# Side-chain changes in a minibinder against a ChsH2 OB-fold protein

A leucine on an exposed strand of the target marked the centre of the binding site, where the strand and both helices of a 94-residue minibinder converged. The target was a ChsH2 C-terminal OB-fold domain-containing protein from Gammaproteobacteria, possibly a single domain of it. Every verdict on binding is a prediction drawn from a modelled interface, with neither structures nor outcomes measured.

Target sequence: MANPHAAKQYDDDVLRDGFELGFTYTRSTGPIIGAFLTGLRDGKLLGIKGSGGKVICPPTEYDPQTSEELSELVDLPTTGTVTTWSWINQPHPKHLLTQAFAWALIKIDGADTAMLHKVDAGSESNMKTGMKVKVRWAAERRGFITDIECFEPV

Starting binder sequence: GDDDDPDTVTLRLPILITIRFPRKGGTKEEKRQKAKKSALEFIAPVMLYLFDLVAKINEEEDKGLSDEDINEIVVFSAKQIWYKANQMIEAALQ

Backbone model:
Amino acid sequence: MANPHAAKQYDDDVLRDGFELGFTYTRSTGPIIGAFLTGLRDGKLLGIKGSGGKVICPPTEYDPQTSEELSELVDLPTTGTVTTWSWINQPHPKHLLTQAFAWALIKIDGADTAMLHKVDAGSESNMKTGMKVKVRWAAERRGFITDIECFEPV
Amino acid sequence: GDDDDPDTVTLRLPILITIRFPRKGGTKEEKRQKAKKSALEFIAPVMLYLFDLVAKINEEEDKGLSDEDINEIVVFSAKQIWYKANQMIEAALQ
Repeated sequence: MANPHAAKQYDDDVLRDGFELGFTYTRSTGPIIGAFLTGLRDGKLLGIKGSGGKVICPPTEYDPQTSEELSELVDLPTTGTVTTWSWINQPHPKHLLTQAFAWALIKIDGADTAMLHKVDAGSESNMKTGMKVKVRWAAERRGFITDIECFEPV
Repeated sequence: GDDDDPDTVTLRLPILITIRFPRKGGTKEEKRQKAKKSALEFIAPVMLYLFDLVAKINEEEDKGLSDEDINEIVVFSAKQIWYKANQMIEAALQ
């Protein structure tokens, strides 16, 4: 492993690492993701118990820390706290990101991980780290991530 | 052809994740929050690129995906990138 090619983590104030994004998407999901999406359709937010009693939301098939297979789904409230956010200003036709919201990490009450979703606070000036938010459900829910239309201030 | 799995989109994309991580100043938690914000700023344009990429695959290979399906793929891809970015941040904090 050549030193000049392996030294990116020693650059001033920057972390760099290569990552191969790879998955196969089907309309038929696995049992954990399927349960989560069915939960959304039913107006429920599910997490899953991982090692040490940690609750992961959205649930994963395997514990991110231990790689152990997970199975114990838990009901969570639909409220949470914005822990990190960035305002997204994008031109758009019909896609997830718009100029009208923040892209945020939301720690769901009762979960130990953050969920990535949009927050509609009405304007960028209303966004703040630590703010309380709740799910705004889509008018019609069909078992998709978009069943959560966004999060909004409590 | 490349649509032997007609209900399936396979995505393999090398990405160089780049996150600002202040080495000096601040508590561990302050560093973590700055790095997480940088990760979100990195992920957002990748999601826009992924939407366009998957939409192109959908059209060219006639996969029949709705905009909701495409958004699903993009969000799950963003979650993978986020999990990797968070691992990088936590390793750097060690």

That leucine was target L21. Binder residues 9 to 21 ran antiparallel to the target segment from D13 to Y25, joined to it by backbone hydrogen bonds. The binder's first helix lay across target T84, W85, H95 and W103, and its second ran from target F144 toward L15. Each mutant was made from and compared with the working design, the best sequence up to that point.

## T18->Y and L40->W

Binder T18, on the strand, only grazed target V14, L15 and R16, whereas L40, in the first helix, sat against target T84, W85, A104 and L105. With tyrosine and tryptophan in their places, predicted binding was weaker. The complex could not be modelled with confidence, so no new contacts could be assigned. Tryptophan may have been too bulky for the leucine's space, but the paired changes left the cause unresolved.

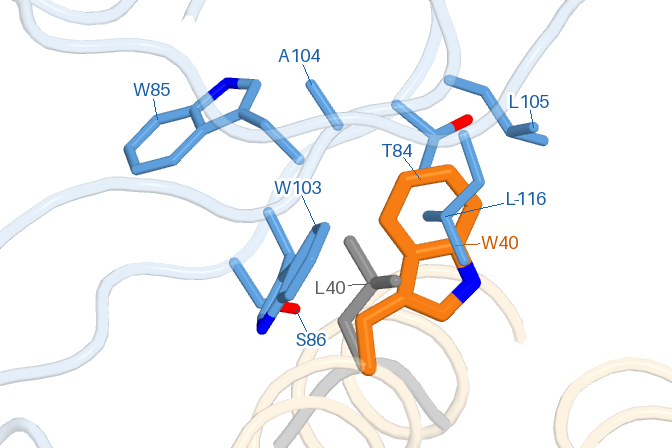
Binder L40->W near target T84, W85, W103 and L105, with the old side chain in gray, the new one in orange and target residues in blue. The close-ups each come from a single predicted structure, whose polar contacts are dashed; the discussion ignores those that don't recur across predictions.

## I73->V

In the second helix, I73 rested on target F23 and Y25, and valine shortened it by one carbon. The change was predicted to be neutral. V73 still reached both rings, which probably explained the tolerance, although contacts elsewhere lapsed, including that of binder L11 with target F23. The starting sequence remained the working design.

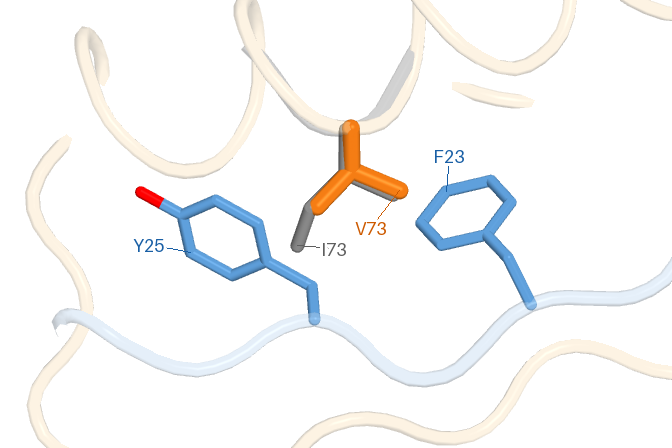
Binder I73->V beside target F23 and Y25.

## F21->L

Leucine replaced binder F21, a loop residue that touched target L15 and shared a backbone hydrogen bond with target D13. Computed binding stayed about level. The leucine kept both interactions and also reached target Y10, suggesting that an aromatic ring was unnecessary here. The change was not retained.

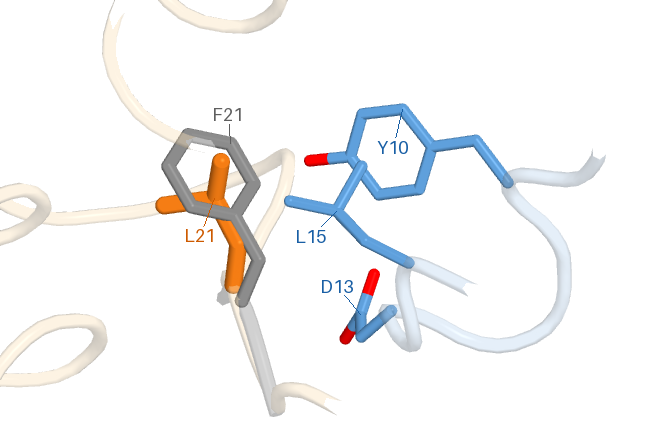
Binder F21->L with target Y10, D13 and L15.

## I15->L

Binder I15 paired its backbone with target F19 and laid its side chain on target L21. Exchanging it for leucine made little difference in silico, and the change was set aside. The backbone bond survived, but the side chain left target L21, which binder L13 and I81 now touched. These neighbours may have compensated.

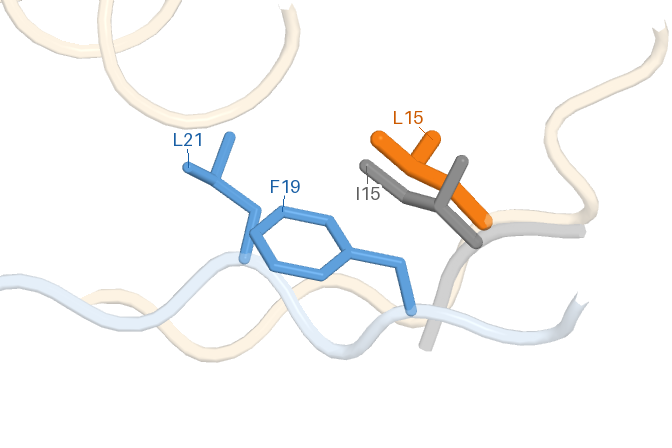
Binder I15->L next to target F19 and L21.

## E72->N

Asparagine replaced E72 of the second helix, which lay against target Y25, F144 and I145 and hydrogen-bonded to the I145 backbone. Predicted binding was far stronger, and the mutant became the working design.

N72 kept the hydrogen bond and the contact with F144. Nearby, binder F76 settled against target F36 and L37, and binder Q80 bonded to the backbone of target G22. Burying a carboxylate among nonpolar groups is costly because it must shed water. A shorter, neutral amide probably eased that cost and may have let the helix seat more closely.

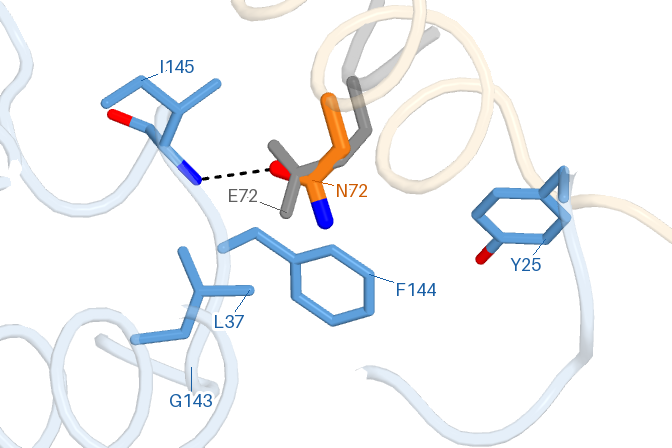
Binder E72->N among target Y25, L37, F144 and I145.

## I17->Q

On the strand, I17 shared a backbone hydrogen bond with target D17 and leaned on target F19. Its replacement by glutamine was predicted to be deleterious. Q17 held the backbone bond but lost the ring, while binder I15 shifted from target L21 to F19. Strand pairing apparently needed the support of a hydrophobic side chain here, and isoleucine stayed.

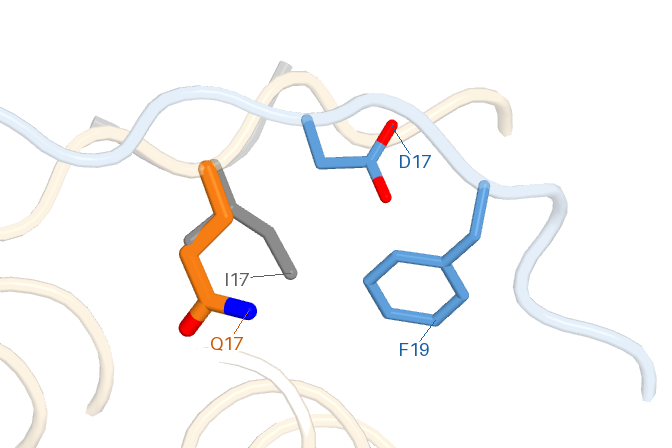
Binder I17->Q alongside target D17 and F19.

## F51->V

F51, in the first helix, lay against target K94 and H95 before being reduced to valine. Computed binding went down. V51 touched target H92 and K94 but no longer H95, and several contacts along the binder strand disappeared. The small side chain probably could not replace the broad face of the ring, which the working design kept.

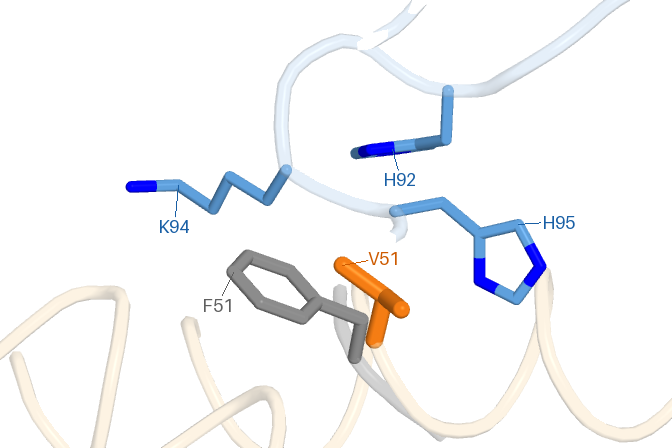
Binder F51->V facing target H92, K94 and H95.

## D7->Y

Tyrosine took the place of D7, a binder loop residue that formed a salt bridge with target R27. Predicted binding was essentially unchanged. Y7 lay against the same arginine, perhaps trading an exposed ion pair for packing of similar worth. The change was not carried forward.

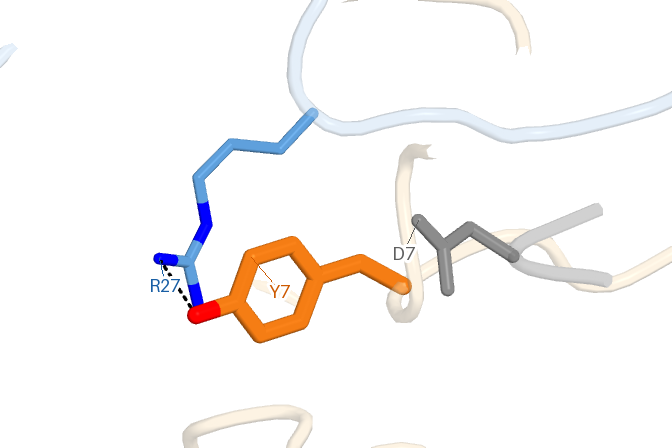
Binder D7->Y at target R27, with the old binder superimposed on the new pose.

## L13->M

Binder L13 met target L21 through both backbone and side chain. A methionine here performed on a par with the working design in silico and was not adopted. M13 preserved both interactions, so a flexible hydrophobic residue seemed an adequate substitute, even though the salt bridge from binder R12 to target E20 was lost.

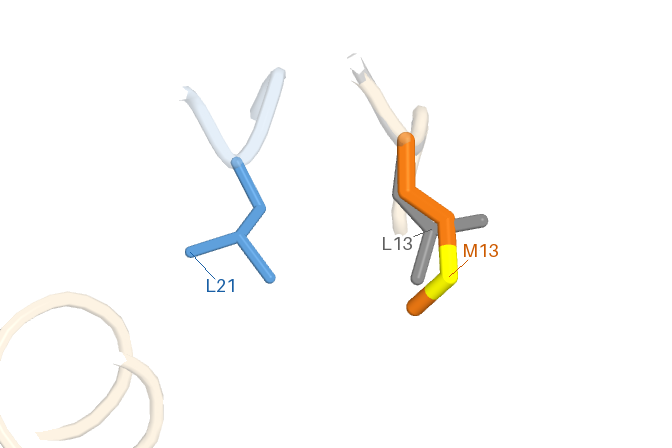
Binder L13->M against target L21.

## I19->F and D67->N

Binder I19 paired with the backbone of target L15 and also packed against that residue, while D67, in the second helix, touched target K94. The mutant carrying phenylalanine and asparagine was expected to be a weaker binder and was dropped. The phenylalanine maintained both interactions with L15, but N67 made no lasting target contact, and binder F76 parted from target L37. Removing a negative charge beside a lysine was a plausible cause, although neither change was tested alone.

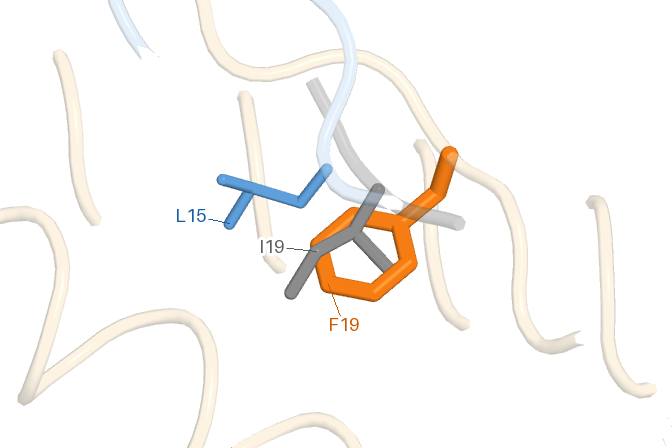
Binder I19->F beside target L15.

## L48->D

Aspartate replaced L48, a first-helix residue in contact with target H95. This mutant outperformed the working design in silico and succeeded it. D48 lay against target H92, and binder D67 gained a contact with target L96. Since histidines can donate hydrogen bonds and sometimes carry positive charge, this patch may have suited a small acidic residue better than a hydrocarbon.

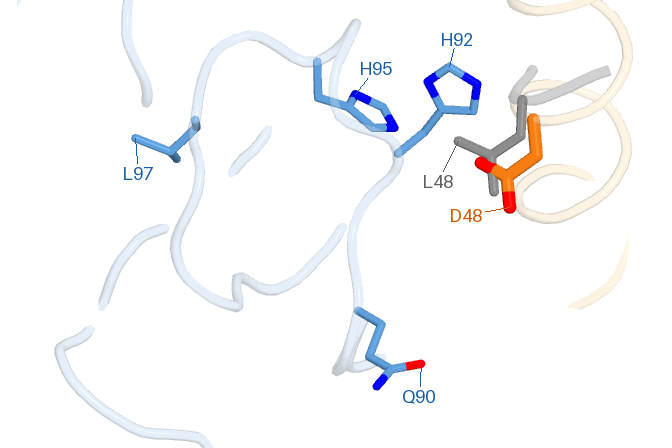
Binder L48->D near target Q90, H92, H95 and L97.

## M47->A and D52->L

In the first helix, M47 rested on target W103 and D52 hydrogen-bonded to target H92. When they became alanine and leucine, computed binding fell. Neither new residue held a steady contact with the target, and binder D48 moved from target H92 to a hydrogen bond with H95. The lost packing, the lost polar bond or both could have been responsible, and the pair was discarded.

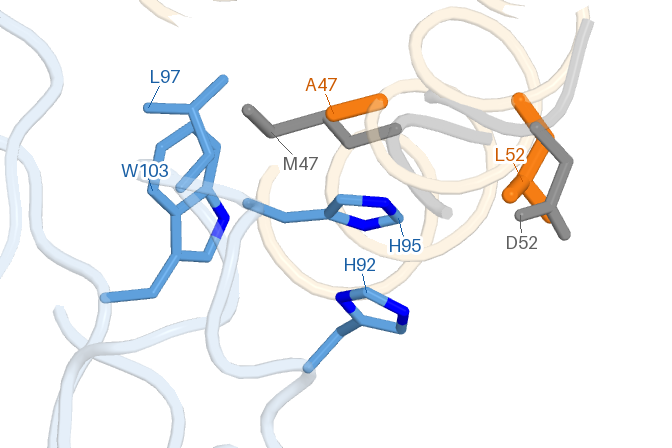
Binder M47->A and D52->L with target H92, H95, L97 and W103.

## K79->Q

K79, in the second helix, touched target P58. Changing it to glutamine was predicted to be neutral. Q79 stayed on the proline and added hydrogen bonds to the backbone of target A114 and L116, but binder E68 lost its salt bridge with target R142. Gains and losses may have cancelled, and the working design was left as it was.

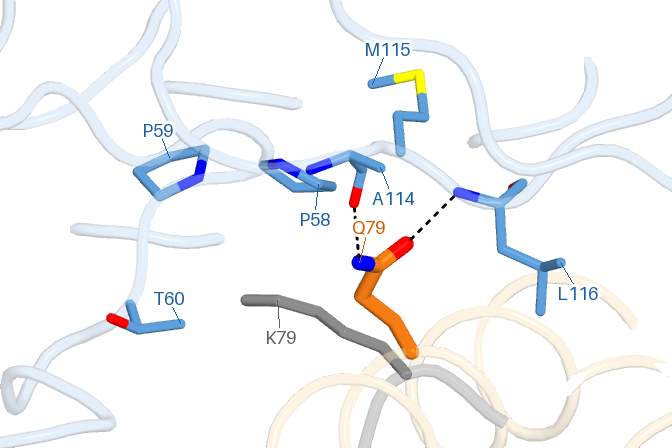
Binder K79->Q among target P58, T60, A114 and L116.

## R20->K

Binder R20, on the strand, made only glancing contact with target D13. Lysine left computed binding about where it had been and was not kept. It was just as peripheral and carried the same charge, which probably accounted for the result.

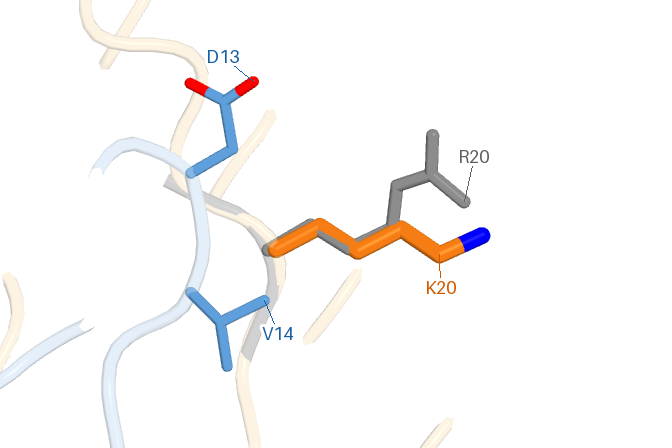
Binder R20->K near target D13 and V14.

## A44->I and K79->Q

Isoleucine replaced A44 of the first helix, which scarcely reached target I88, and glutamine again replaced K79 beside target P58. Together the changes were predicted to be beneficial, and both entered the working design.

I44 fitted against target I88 and W103, while Q79 again bonded to the backbone of target A114 and L116. Binder M47 also reached target L116, and binder D48 hydrogen-bonded to target H95. Because K79->Q alone had been neutral in the same background, the gain probably came from I44 filling a hydrophobic gap. Whether it needed Q79 to do so was not tested.

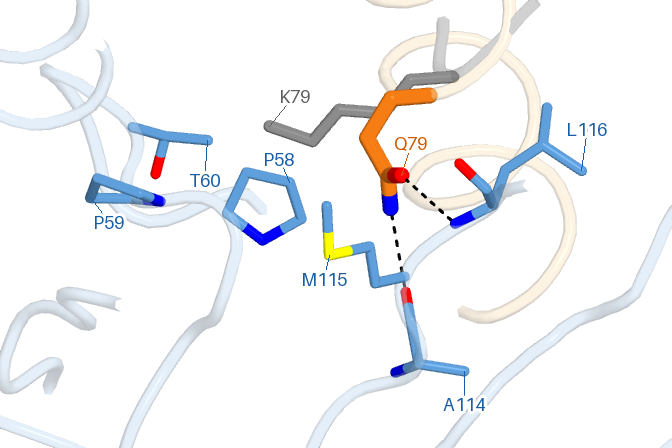
Binder K79->Q with target P58, P59, A114, M115 and L116.

## T18->E and L65->M

Binder T18 skimmed target V14, L15 and R16, and binder L65, in the loop between the helices, lay on target Y25. Introducing glutamate and methionine had no appreciable effect on predicted binding. E18 formed a salt bridge with target R16, whereas M65 nearly lost touch with Y25. The effects may have offset each other, or both may have been small. Neither change was retained.

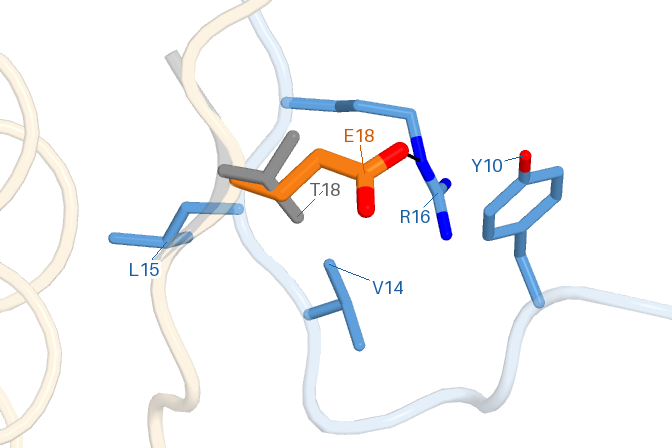
Binder T18->E near target Y10, V14, L15 and R16.

## F21->L in the updated working design

Binder F21, still bonded to the backbone of target D13 and touching target L15, was again changed to leucine. The mutant was expected to bind about as well as the working design and did not replace it. Leucine preserved both interactions, supporting the earlier inference that the ring was dispensable.

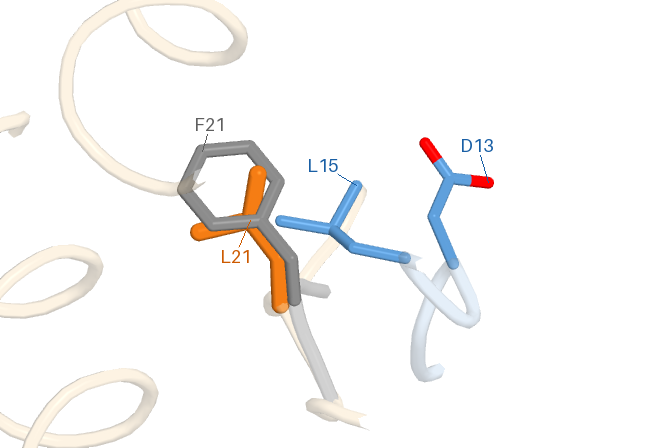
Binder F21->L beside target D13 and L15.

## The design with A44->I, L48->D, E72->N and K79->Q

The best design overall carried these four changes. Its predicted binding was far stronger than that of the starting sequence, and its interface was modelled with confidence.

Final binder sequence: GDDDDPDTVTLRLPILITIRFPRKGGTKEEKRQKAKKSALEFIIPVMDYLFDLVAKINEEEDKGLSDEDINNIVVFSAQQIWYKANQMIEAALQ

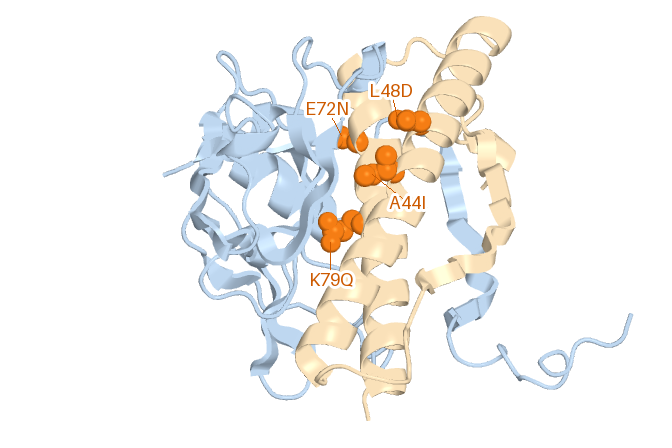
The whole final complex, with the target in pale blue, the binder in pale orange and side chains that differ from the start as orange spheres.

## What the predictions favored against this target

The predictions favored a binder strand paired along target D13 to Y25, with hydrophobic side chains covering target L15, F19, L21 and F23. Similar hydrophobic residues were tolerated at binder positions 13, 15 and 21, and at 73 in the adjoining helix, whereas position 17 fared better with isoleucine than with polar glutamine. Changes at peripheral positions 7 and 20 offered no advantage.

On the second helix, the largest predicted gain came from a short, neutral amide at position 72, bonded to the backbone of target I145. In the final model, binder F76 lay nearby against target I33, F36 and L37, and binder Q79 and Y83 made further hydrogen bonds to the target backbone, although Q79 alone brought no gain.

The first helix needed two kinds of chemistry. Hydrophobic residues at binder positions 40, 44 and 47 covered the surface around target W103, while binder D48, D52 and the aromatic F51 met the polar patch of target H92, K94 and H95. The predictions argued against glutamate at 72, leucine at 48 and valine at 51. With less certainty, because the changes came in pairs, they also disfavored large aromatics at 18 and 40, phenylalanine at 19 with loss of the charge at 67, and the joint replacement of M47 and D52.